# Shaping a nanobody against a DUF2171 protein

A proline at the start of a glycine-rich loop marks the site studied here, on a DUF2171 domain-containing protein from Cyanophyceae. Every structure and outcome below is a computed prediction, with no experiment behind it.

Target sequence: MNVSQIKEHLPVYAEGPGGLEGASDTHIGNIDSVEGGNYVKLTKNNAPDGQHHWFPISWVRAVDERAVYLNKTVDEVAKELLNEQPAGV

Starting nanobody: EVQLVESGGGVVQPGGSLRLSCAASGFEVGLQAMYWYRQAAGIERELIASINVRGITKYVDSVKGRFTISRDNSENTMYLQMNSLRAEDTGLYYCTAYLLVADPDRGLRLAPYWGQGTLVTVSS

Numbering runs sequentially along each chain, not by an antibody scheme. Of the nanobody's binding loops, CDR1 starts beside target Tyr13, Pro17 and the Ser24 to His27 stretch. CDR2 meets target Leu20, Glu21 and Tyr69, while CDR3 reaches target Pro17, Pro48, Val74 and Ala78. Each trial modifies the current lead, initially the starting design, and substitutions carry forward only if they improve on it.

## CDR1 and CDR2 at target Tyr13 and Leu20

L31F is level with the starting design by the score. In CDR1, Leu31 makes a backbone hydrogen bond to target Tyr13, whereas phenylalanine only grazes Tyr13 and His27. That bond appears dispensable.

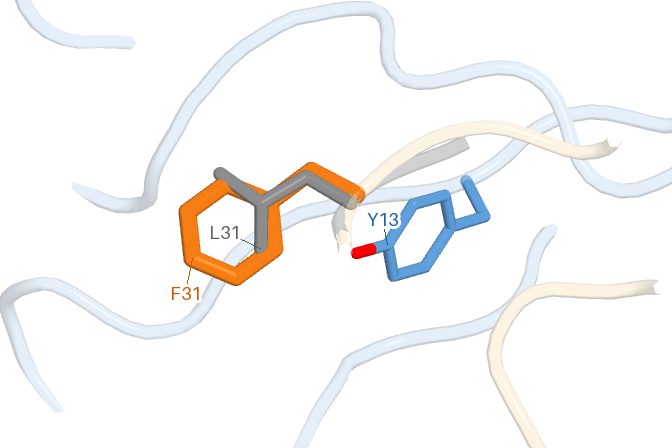
L31F beside target Tyr13, with the old side chain gray, the new one orange and the target blue. These views use one predicted model apiece and draw its polar contacts as dashes; the discussion ignores those that don't recur across predictions.

Y59M makes no appreciable difference in silico. Tyrosine and methionine at this CDR2 position both merely brush target Leu20, so there is probably little to gain or lose.

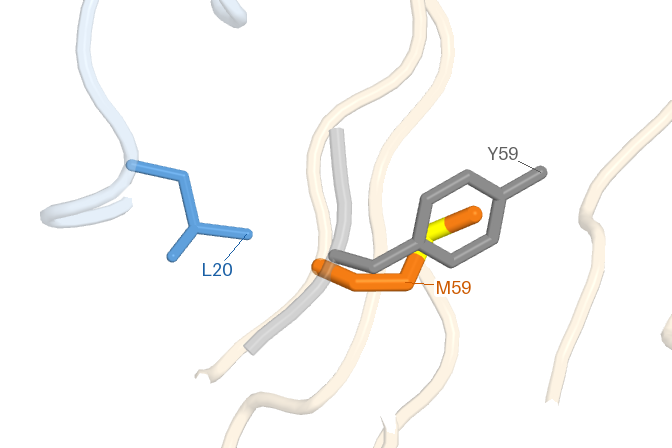
Y59M beside target Leu20.

## CDR3 between target Pro17 and the helix

L110G outperforms the current lead in silico by a wide margin and is carried forward. Binder Leu110 rests against target Pro17 and Val74, while glycine scarcely reaches the helix bearing Val74, Asp75 and Ala78. Binder Tyr98, however, gains contact with target Val74 and a backbone hydrogen bond to Thr26. Binder Leu31 also trades its bond to target Tyr13 for packing against His27. Removing a side chain may let its neighbors settle more closely.

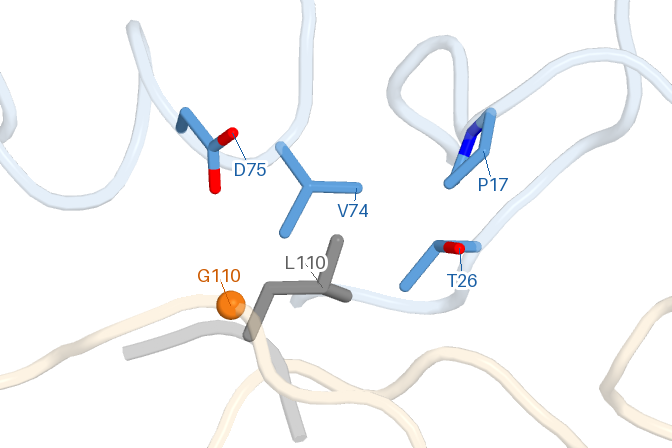
L110G among target Pro17, Thr26, Val74 and Asp75.

G110E is far inferior by the score. Glutamate contacts target Pro17 and Val74 and hydrogen-bonds to Thr26, but brings its negative charge near Asp75. Binder Tyr98 loses its newly gained contacts, and binder Ala33 loses its backbone bond with target Asp25. Crowding and charge repulsion are both plausible causes.

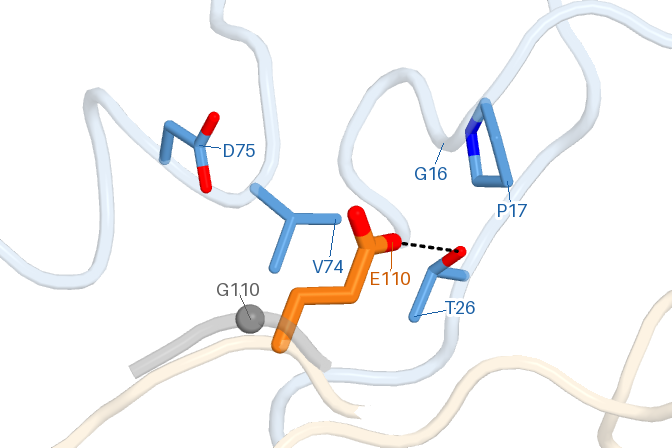
G110E among target Pro17, Thr26, Val74 and Asp75.

With Y98E, the design heavily underperforms in silico. Binder Tyr98 lies against target Pro17 and Val74, with a backbone hydrogen bond to Thr26 and a hydrogen bond to Asp75. Glutamate keeps only the packing, and binder Leu100 loses touch with target Val74. A carboxylate probably suits this nonpolar patch poorly, especially beside an aspartate.

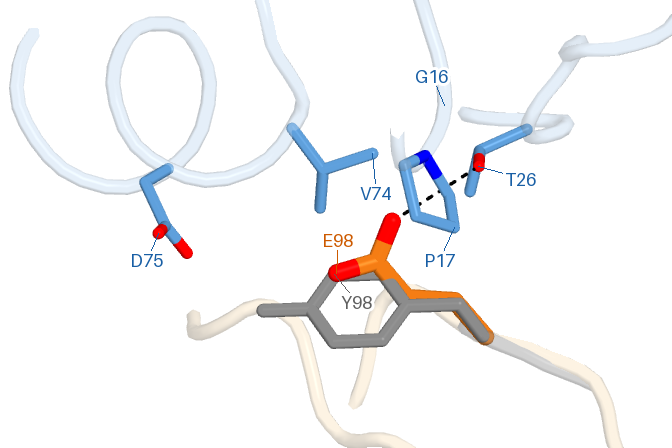
Y98E near target Pro17, Thr26, Val74 and Asp75.

## Along the target's glycine-rich loop

Y35R/S50H is superior by the score and becomes the current lead. In CDR1, arginine preserves tyrosine's hydrogen bond to target Ser24 and adds bonds to the backbone of Pro17 and Gly18. In CDR2, Ser50 hardly meets target Leu20, whereas histidine leans on it and bonds to its backbone. The backbone bond from binder Ala33 to target Asp25 is lost. Glycine-rich loops leave backbone groups accessible to polar side chains, which may explain the gain, but neither substitution can be credited alone.

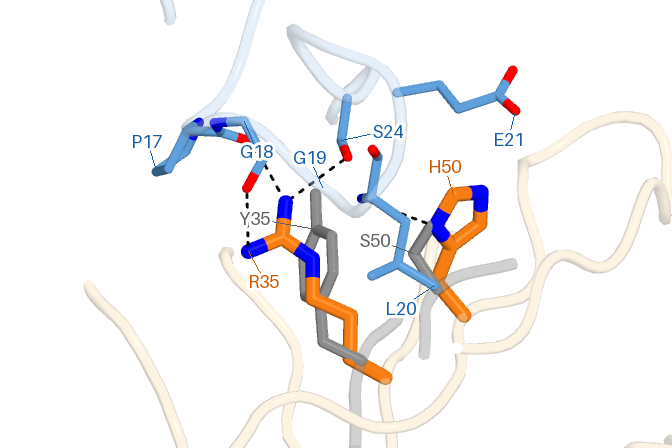
Y35R/S50H along target Pro17 through Glu21, with Ser24.

R35Y/V101R underperforms in silico. Restoring binder Tyr35 keeps the bond to target Ser24 but gives up those to the loop backbone. In CDR3, position 101 only skims target Pro48 as either valine or arginine. The visible loss is at position 35, though either substitution could be responsible.

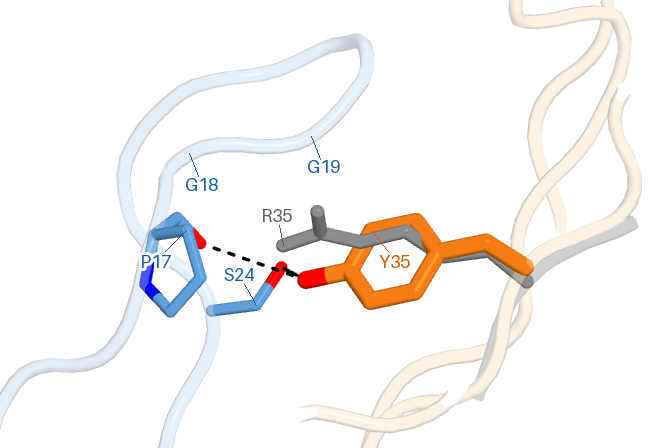
R35Y beside target Pro17, Gly18, Gly19 and Ser24.

The score barely separates R35Q/Y59S from the current lead. Binder Gln35 also retains only the bond to target Ser24, and binder Ser59 stays at the fringe of target Leu20. Lost backbone bonds therefore seem insufficient to explain the previous result.

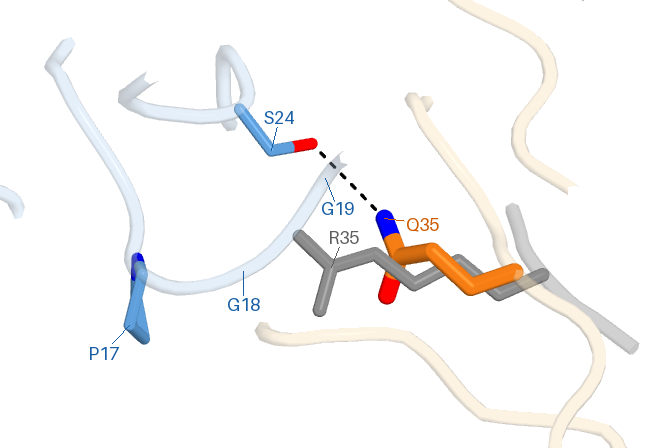
R35Q beside target Pro17, Gly18, Gly19 and Ser24.

R35K holds even in silico. Lysine keeps the bonds to the backbone of target Pro17 and Gly18 and drops the one to Ser24. Position 35 seems to accept several flexible hydrogen-bond donors, even when their partners differ. Arginine stays.

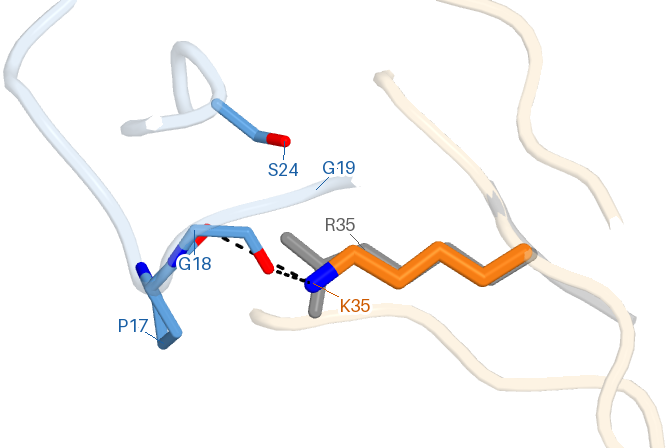
R35K beside target Pro17, Gly18, Gly19 and Ser24.

## Around target His27 and Pro48

Q32N/A102Y is comparable to the current lead by the score. In CDR1, the shorter asparagine still bonds to the backbone of target His27 but no longer packs against that residue. In CDR3, tyrosine covers target Pro48 and Asp49 as alanine does, so its bulk finds no new partner. Hydrogen bonds gained and lost elsewhere in CDR1 may offset one another.

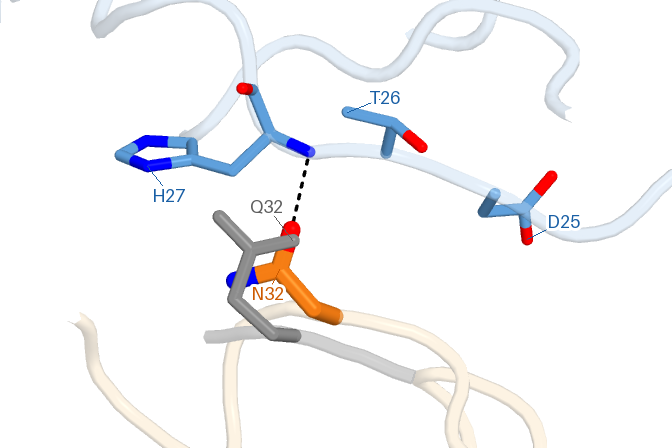
Q32N near target Asp25, Thr26 and His27.

L100D/L108A underperforms severely in silico. In the current lead, CDR3 sets Leu100 against target Ile28, Pro48, Val74 and Ala78, and binder Leu108 against target Pro48, Asp49 and Ala78. The variant cannot be placed reliably on the target, so its contacts are unknown. Adding charge and removing bulk probably undermines a hydrophobic cluster, though each substitution's share is unresolved.

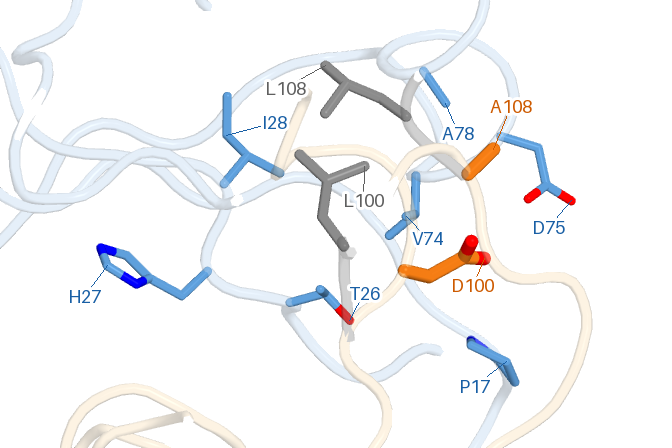
L100D/L108A laid onto the earlier design's pose, near target Ile28, Val74 and Ala78.

By the score, L108D is greatly inferior. Aspartate retains contact with target Ala78 but lets go of Pro48 and Asp49, and binder Tyr98 loses its bond to target Asp75. A new backbone bond from binder Gly110 to Asp75 apparently cannot compensate. A short, charged side chain seems a poor replacement for leucine's nonpolar reach.

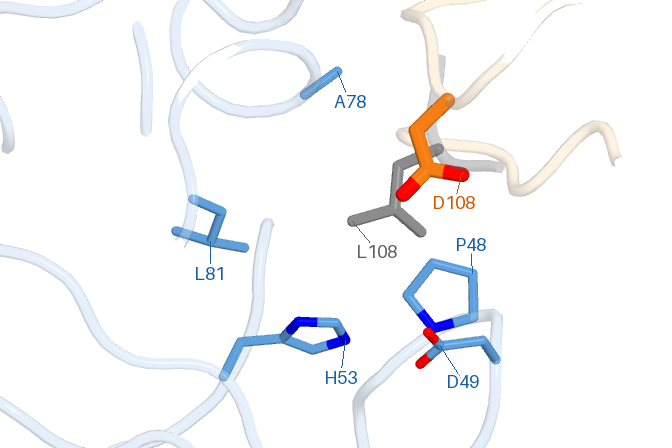
L108D among target Pro48, Asp49, His53, Ala78 and Leu81.

## CDR2 beside target Leu20

Y59H leaves performance in silico essentially unchanged. Histidine, like tyrosine, methionine and serine, makes only glancing contact with target Leu20, suggesting that this binder position contributes little.

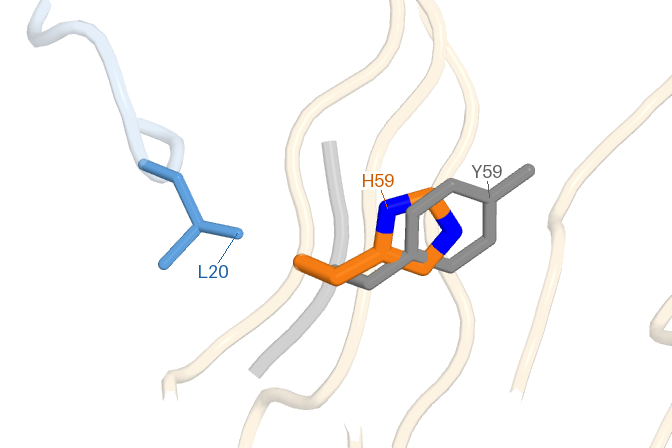
Y59H beside target Leu20.

## Facing the target helix

Y98L is markedly inferior by the score. Leucine preserves the packing against target Pro17 and Val74 and the backbone bond to Thr26, losing the bond to Asp75. Nonpolar character alone thus seems inadequate. Either tyrosine's flat ring or its hydroxyl could be what is missing.

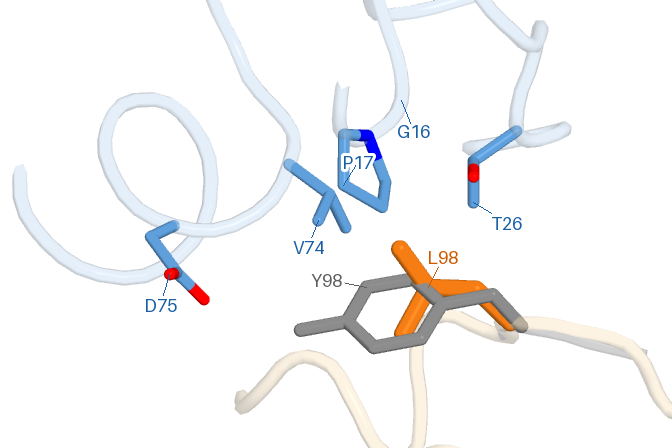
Y98L near target Pro17, Thr26, Val74 and Asp75.

In silico, Q32H/G110V underperforms the current lead. Binder His32 rests on target His27 without glutamine's hydrogen bond. Binder Val110 contacts target Pro17 and Val74, while binder Tyr98 loses its interactions with target Thr26, Val74 and Asp75. The substitutions are not separated, but leucine, glutamate and valine at position 110 all appear to compete with Tyr98 for space.

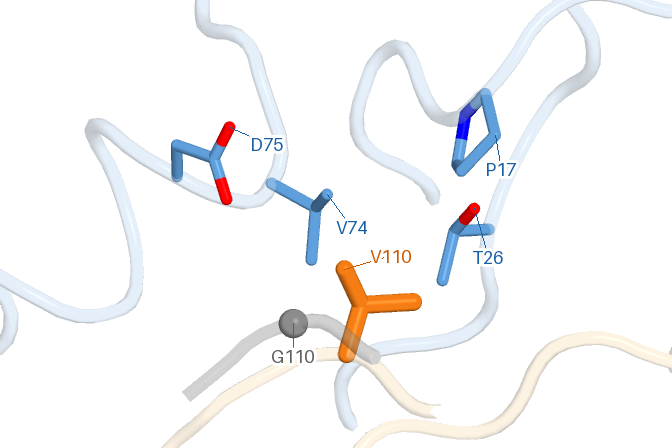
G110V among target Pro17, Thr26, Val74 and Asp75.

R109G roughly ties with the current lead by the score. Neither arginine nor glycine at this CDR3 position makes much contact with target Ala78. Binder Tyr98 loses its bond to target Asp75 without evident cost, hinting that the bond matters little.

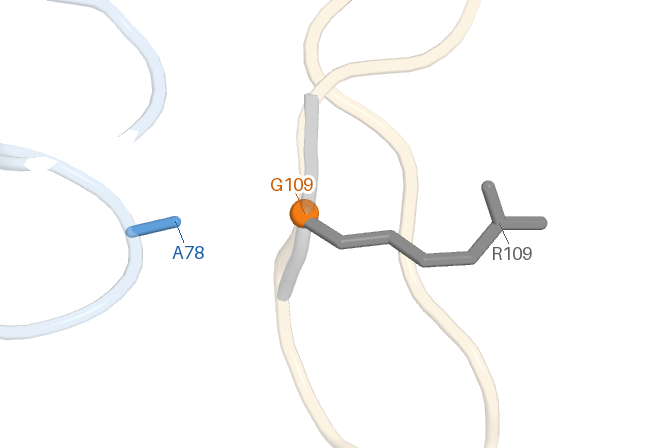
R109G beside target Ala78.

L108G underperforms in silico. Glycine gives up leucine's contacts with target Pro48 and Asp49 and only just reaches Ala78. The setback is smaller than with aspartate, consistent with one cost for lost packing and another for misplaced charge.

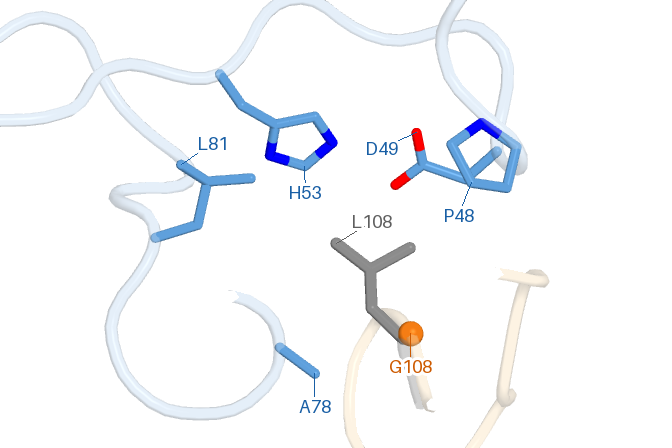
L108G among target Pro48, Asp49, His53, Ala78 and Leu81.

## At target Tyr13 and Pro17

V53F is neither superior nor inferior by the score. In CDR2, valine sits against target Tyr13 and Asp25. Phenylalanine keeps Tyr13 and exchanges Asp25 for target Ala67 and Tyr69, apparently an even trade.

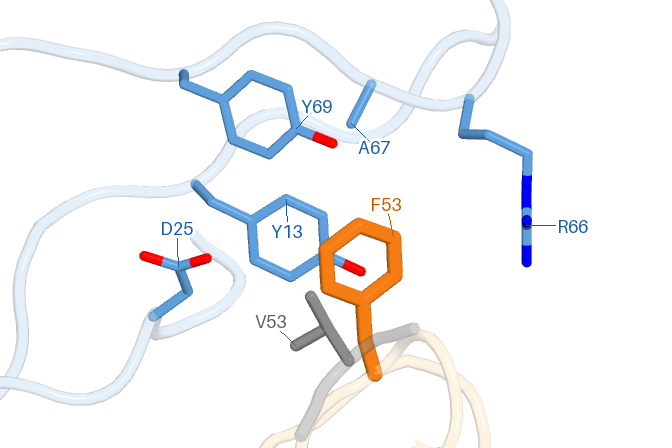
V53F near target Tyr13, Asp25, Ala67 and Tyr69.

Y98F performs on a par with the current lead in silico. Phenylalanine still lies against target Pro17 and Val74, but lacks the hydrogen bonds to Thr26 and Asp75. Since leucine and glutamate fare so much worse, the aromatic ring is probably the feature that counts.

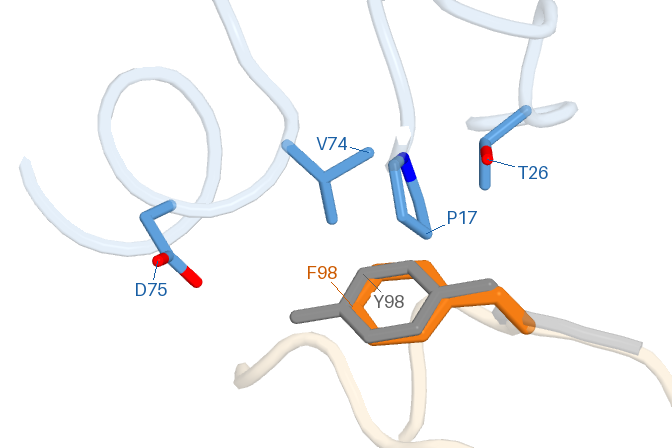
Y98F near target Pro17, Thr26, Val74 and Asp75.

## The whole interface

The best design carries Y35R/S50H/L110G. It is far superior to the starting nanobody by the score, and its interface is predicted with confidence.

Final sequence: EVQLVESGGGVVQPGGSLRLSCAASGFEVGLQAMRWYRQAAGIERELIAHINVRGITKYVDSVKGRFTISRDNSENTMYLQMNSLRAEDTGLYYCTAYLLVADPDRGLRGAPYWGQGTLVTVSS

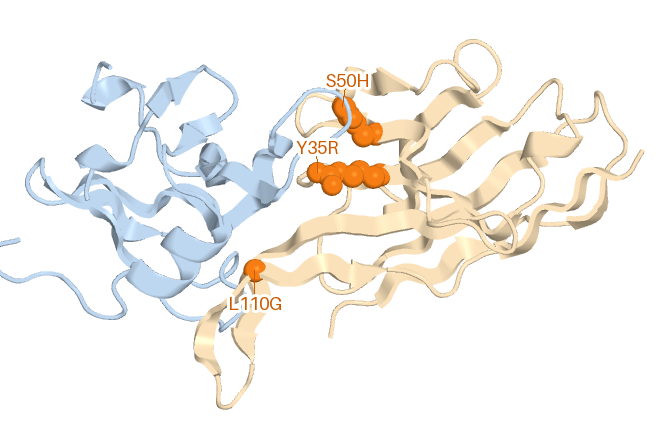
The final complex, with the target pale blue, the binder pale orange and side chains that differ from the start as orange spheres.

The predictions favor a largely nonpolar CDR3 surface. It has an aromatic ring at binder position 98 against target Pro17 and Val74, with glycine at binder position 110 apparently making room. Binder Leu108 spans target Pro48 and Ala78. Binder Leu100 lies against target Ile28 and Val74 and also looks important, though it is never changed alone.

Along the target's glycine-rich loop, the predictions favor a flexible hydrogen-bond donor at binder position 35 together with histidine at 50. Binder positions 31, 53, 59 and 109 tolerate the substitutions tried, without gain.

For predicted binding, the things to avoid are acidic side chains facing the target's nonpolar patch, a nonaromatic residue at binder position 98, lost bulk at 108 and added bulk at 110.